Substitutions in a minibinder against a Rhodobacterales aldolase

The target was 2,4-dihydroxyhept-2-ene-1,7-dioic acid aldolase from Rhodobacterales.

Target sequence: MHSQLHDTGTFSTTHASRYLQQLCKHFGHKTEVQYDETAGTISLLMGPAQLRATDDQLEAVISAADAEGLSKARHIIDKHLERFAFREGFKAMDWQGPLPE

Starting minibinder sequence: LSRLFFNILHAMRLLEEDPDEFDEELLEDVAQDFRELIREEPGNARVYRRYFRRFRRLRRRWRRHMRRNGPRPPW

All structures and binding effects described here were computed and would need to be confirmed by experiment.

The first trial assessed F22Q/V30F, and the variant was predicted to underperform its parent, the starting design. In the parent, binder Phe22 lay in a loop against target Arg83, and Val30 in the binder's second helix rested on target Phe86. The variant could not be placed reliably on the target. Losing the aromatic ring at position 22 or crowding the interface at position 30 could each have been responsible.

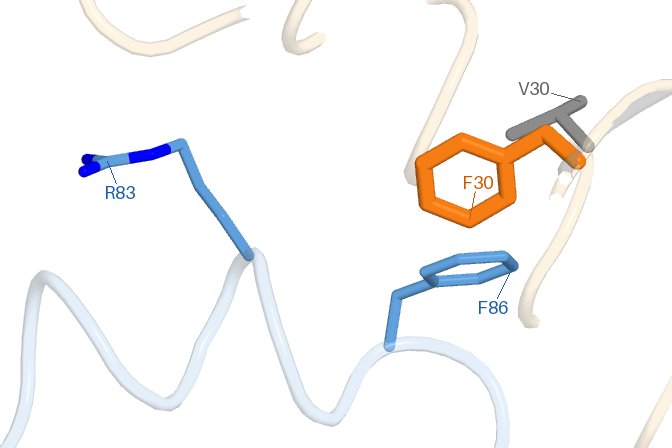
V30F overlaid on the parent's pose, with the old side chain in gray, the new one in orange, and target Arg83 and Phe86 in blue. Dashes in these pictures mark polar contacts in a single prediction; the text goes by what most predictions agree on, which may be fewer bonds.

With E25Y in place, predicted binding fell. Glu25, in the binder's second helix, had only grazed target Lys25, and the tyrosine variant had no well-defined binding mode. An acidic side chain may have suited the nearby lysine better than a neutral ring did, although so slight a contact did not fully explain the loss.

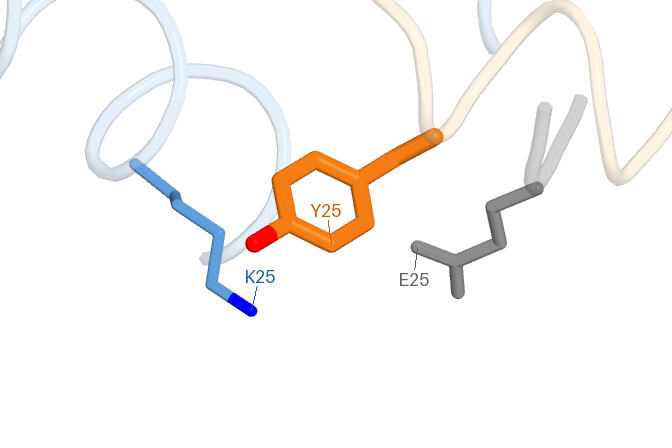
E25Y in the binder, shown with target Lys25.

Following D18Y, the modelled complex was less stable. Binder Asp18 sat in the loop between the first two helices, at the edge of contact with target Arg83. No dependable arrangement of the complex was obtained with tyrosine, possibly because it removed a negative charge and added bulk beside a basic part of the target.

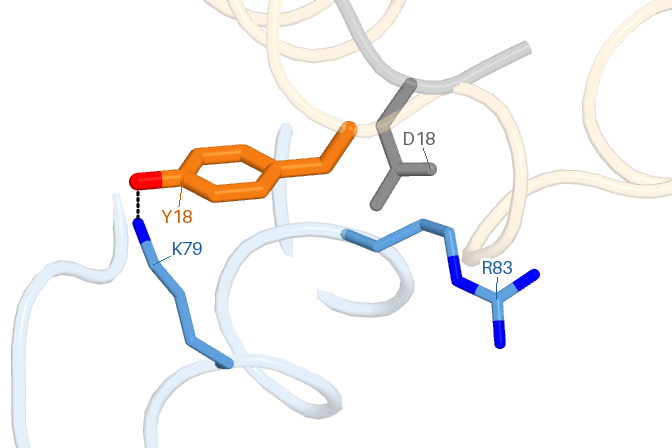
D18Y in the binder, near target Lys79 and Arg83.

The next trial examined L14A/L26Y, which diminished predicted binding. Leu14 in the binder's first helix had lain against target Glu82, and Leu26 in the second helix against target Arg83 and Phe86. The variant's position on the target was uncertain. Alanine may have offered too little surface, or tyrosine may have been too large, but the effects were not separated. The starting design remained the parent.

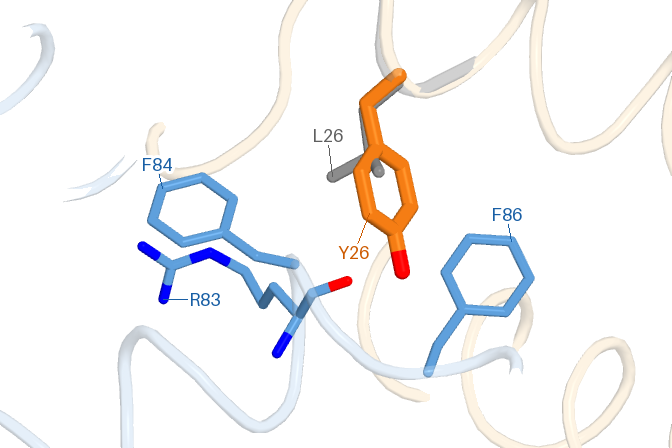
L26Y superimposed on the parent's pose, with target Arg83, Phe84 and Phe86.

Predicted binding with E21G/P74S improved greatly, and this variant became the parent. Binder Glu21 had engaged target Arg83 through packing, a salt bridge and a backbone hydrogen bond, whereas glycine at this loop position made only marginal contact. In the binder's C-terminal loop, Pro74 had made no persistent contact, while Ser74 brushed target His26, Phe27, Lys79 and His80. These contacts alone did not explain so large a gain. Both substitutions allow more backbone freedom and may have let the loops settle more favorably, though neither could be credited individually.

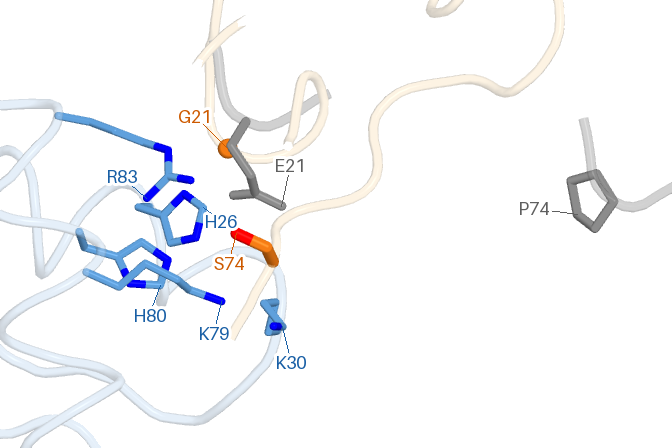
E21G and P74S in the binder, with target His26, Lys30, Lys79, His80 and Arg83.

When L4D/H10D was assessed, the binder was predicted to underperform the new parent. In the binder's first helix, Leu4 had rested on target Arg87, a contact that aspartate did not maintain. Binder His10 had packed against target Glu82 and hydrogen-bonded to it and to target Lys91, whereas Asp10 formed only a salt bridge with Lys91. Binder Ile8 also lost contact with target Phe86, and binder Arg13 came near the like-charged Lys91. The new ion pair apparently did not make up for these changes.

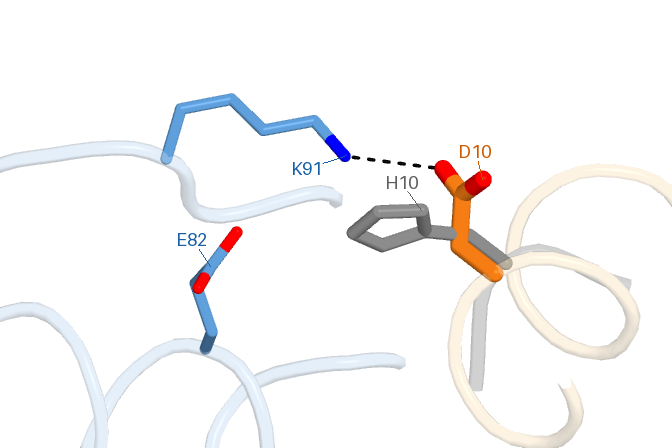
H10D in the binder, beside target Glu82 and Lys91.

With H10R/G21E in place, computed binding fell sharply. The pair removed binder His10, the hydrogen-bonding partner of target Glu82 and Lys91, and returned glutamate to the loop position where glycine had lightly touched target Arg83. No reliable bound structure emerged. Arginine may have been too long to reproduce the histidine's bonds, and the reversion may have undone a benefit of glycine, but their shares in the loss were unknown.

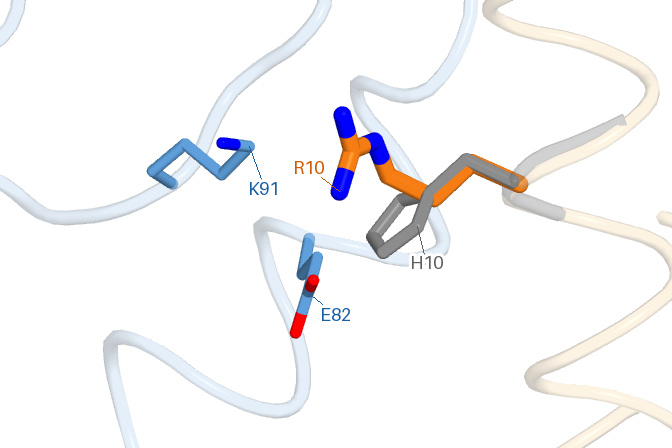
H10R in the binder, shown with target Glu82 and Lys91.

Following L26F, the complex was predicted to be much less stable. Binder Leu26 had nestled against target Arg83, Phe84 and Phe86, and with phenylalanine the binding mode became uncertain. Since both side chains are hydrophobic, size and shape were the likely cause. The earlier loss with L14A/L26Y was also consistent with a site that accommodated a branched aliphatic group better than a rigid ring.

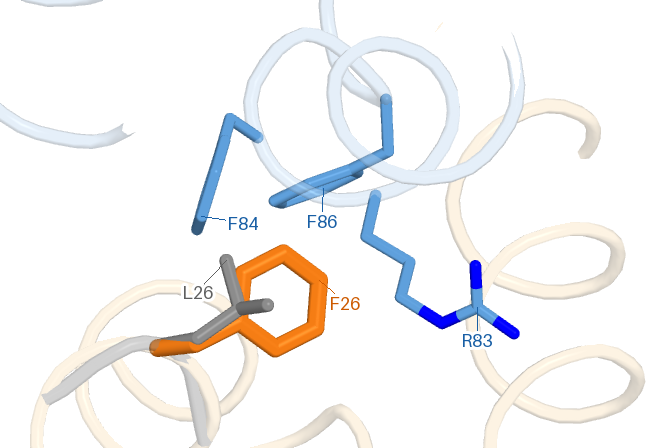
L26F overlaid on the parent's pose, with target Arg83, Phe84 and Phe86.

D18W was examined next, and it strongly diminished predicted binding. In this parent, binder Asp18 formed a salt bridge with target Arg83, which tryptophan cannot make, and the variant could not be positioned with confidence. Together with D18Y, the result suggested that this loop position favored a small acidic residue over a large aromatic one, although charge and size were not varied separately.

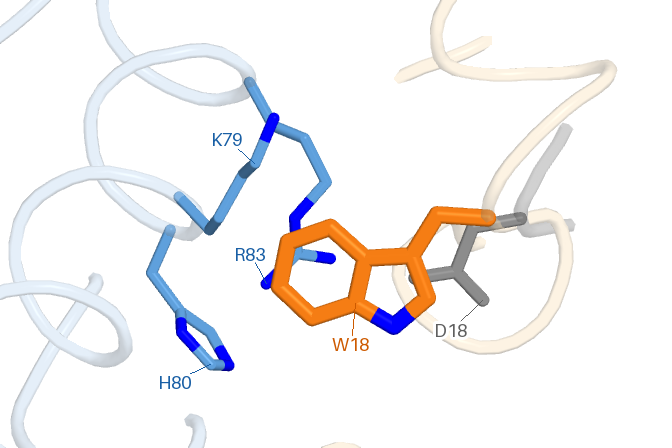
D18W in the binder, near target Lys79, His80 and Arg83.

Modelled binding with F6Y/V30I improved, and both substitutions were carried forward. Position 6 in the binder's first helix made no lasting target contact with either side chain. Binder Ile30 lay against target Phe86, as valine had. The gain came even though binder Asp29 lost its salt bridge and backbone hydrogen bond to target Arg87, and binder Asp33 stopped packing against that arginine. Isoleucine's extra carbon may have refined the fit, but an indirect effect of Tyr6 was also possible.

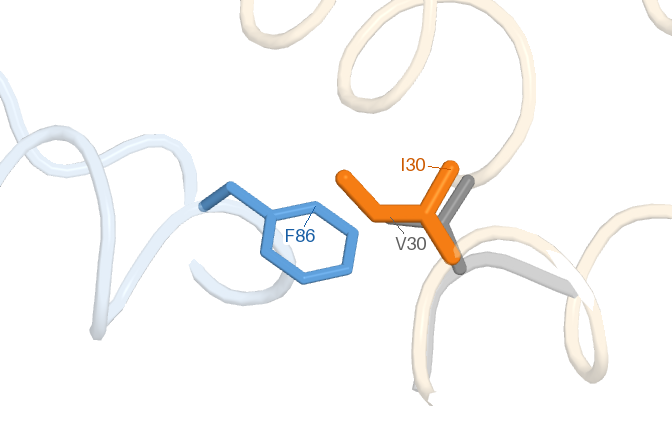
V30I in the binder, beside target Phe86.

The variant carrying D33L/S74Q was predicted to underperform this parent. In the binder's second helix, Leu33 traded aspartate's salt bridge with target Arg87 for packing against target Phe86 and Arg87. In the binder's tail, Ser74 had made a backbone hydrogen bond to target Lys79, whereas Gln74 only skimmed target Lys30. The cost could have come from either position, but added nonpolar contact was evidently no guarantee of a gain.

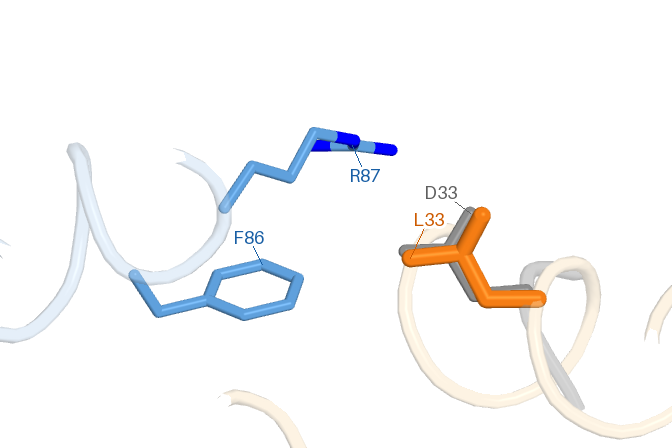
D33L in the binder, with target Phe86 and Arg87.

With I30V/R72H in place, predicted binding stayed about level, and the parent was retained. Binder Val30 kept the contact with target Phe86. In the binder's tail, the backbone hydrogen bond from Arg72 to target Lys30 gave way to a glancing contact from histidine, while binder Asp29 gained a salt bridge with target Arg18. These changes were presumably either minor or mutually compensating.

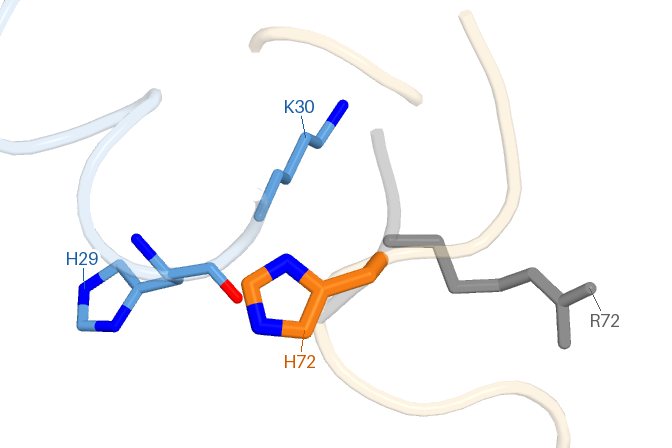
R72H in the binder, near target His29 and Lys30.

Following D33A, the computed complex was more stable, and the variant became the parent. Binder Asp33 had formed a salt bridge with target Arg87, whereas alanine sat against target Phe86. Binder Asp29 gained packing against Phe86 and a backbone hydrogen bond to Arg87, and binder Gly21 gained a backbone hydrogen bond to target Arg83. A small, helix-favoring side chain probably let the binder seat more closely, which outweighed the lost ion pair.

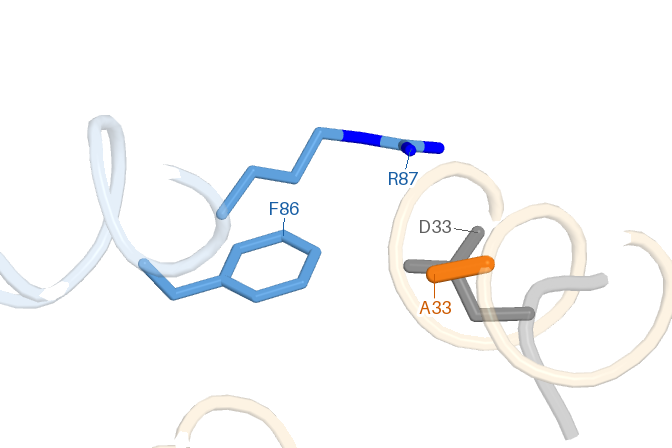
D33A in the binder, shown with target Phe86 and Arg87.

The next trial examined L14M/I30V, which left predicted binding essentially unaffected and was not carried forward. Binder Met14 kept leucine's contact with target Glu82 and also reached target Arg83. Binder Val30 still lay against target Phe86, although binder Ile8 no longer did. Valine had now appeared in two neutral variants, suggesting that position 30 accepted either beta-branched hydrophobic residue.

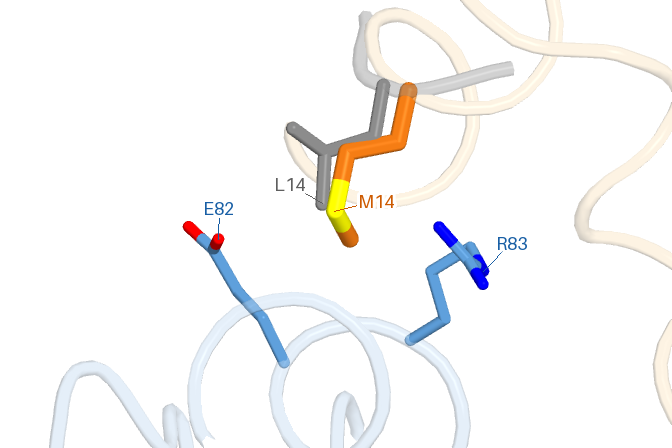
L14M in the binder, beside target Glu82 and Arg83.

Predicted binding with A33L worsened markedly. Leucine touched both target Phe86 and Arg87, where alanine had touched only Phe86. However, binder Leu4 lost contact with Arg87, binder Asp29 lost contact with Phe86, and the backbone hydrogen bond between binder Gly21 and target Arg83 disappeared. The larger side chain seemed to act as a wedge, gaining local contact at the expense of the surrounding interface.

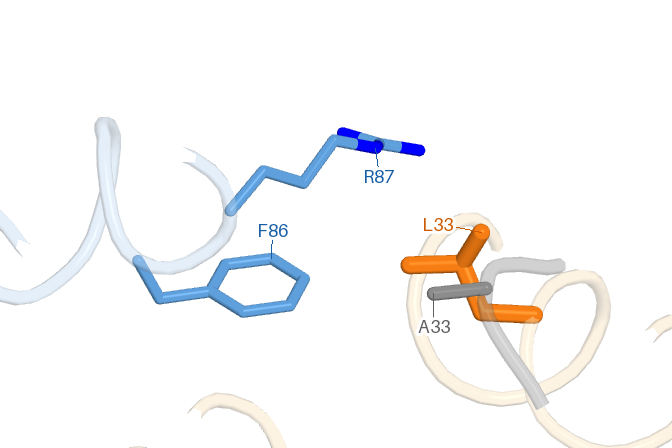
A33L in the binder, with target Phe86 and Arg87.

When A33Q was assessed, the binder was predicted to underperform the parent by a wide margin. Like leucine, glutamine reached target Arg87 as well as Phe86. Binder Arg72 gained a backbone hydrogen bond to target Lys30, but those from binder Gly21 to target Arg83 and from binder Asp29 to Arg87 were lost, as was the salt bridge from binder Glu36 to Arg87. Similar losses with a polar and a nonpolar side chain pointed to size as the constraint at position 33.

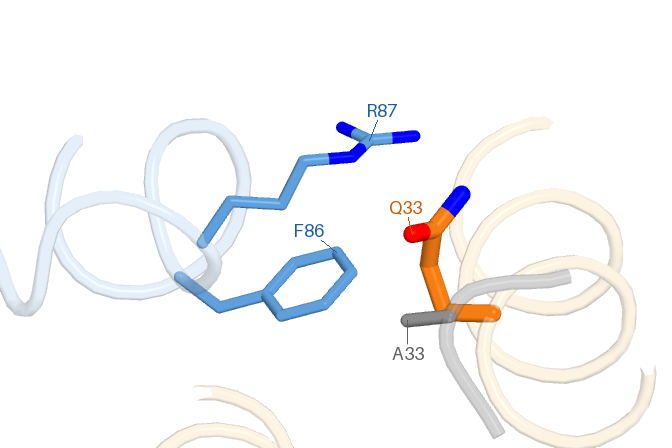
A33Q in the binder, near target Phe86 and Arg87.

The best design overall was the parent established by D33A. It carried F6Y/E21G/V30I/D33A/P74S relative to the starting design and was predicted to bind far better, with a confidently modelled interface.

Final minibinder sequence: LSRLFYNILHAMRLLEEDPDGFDEELLEDIAQAFRELIREEPGNARVYRRYFRRFRRLRRRWRRHMRRNGPRPSW

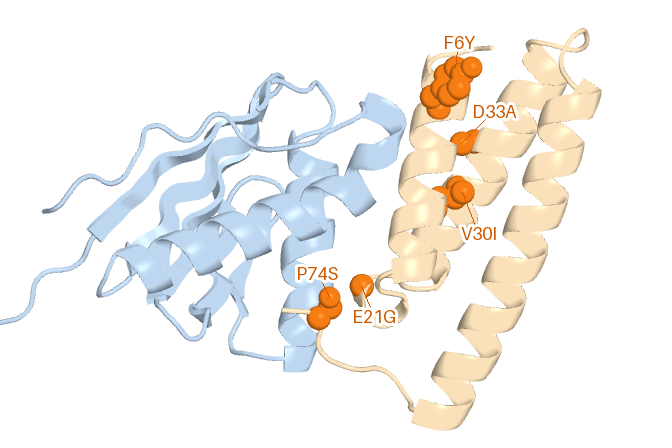
The whole final complex, with the target in pale blue, the binder in pale orange and the side chains that differ from the start as orange spheres.

Taken together, the predictions favored a closely fitted aliphatic surface around target Phe86, supplied by binder Ile8, Ala11, Leu26, Ile30 and Ala33. Leucine was preferred at position 26, isoleucine or valine served at position 30, and alanine was the best residue tried at position 33. Alongside these, binder Leu4, Leu14 and Phe22 lay against target Arg87, Glu82 and Arg83, respectively, with methionine apparently tolerated at position 14.

Around this core, the favored design matched the target's charged residues. Binder His10 hydrogen-bonded to target Glu82 and Lys91, and binder Asn7 to the backbone of target Arg87. Salt bridges joined binder Asp18 to target Lys79 and Arg83, binder Glu25 to target Lys25, and binder Asp29 and Glu36 to target Arg87. Binder Gly21 and Ser74, favored as a pair, made backbone hydrogen bonds to target Arg83 and His80, respectively. In the tail, binder Pro73 rested on target Lys30, and binder Trp75 on target Phe27, Lys30 and Leu44, although neither was varied.

The predictions argued most directly against aromatic residues at binder positions 18, 25 and 26, and against side chains as large as leucine or glutamine at position 33. On the weaker evidence of paired substitutions, they also favored keeping binder Leu4, His10 and Phe22 and avoiding phenylalanine at position 30.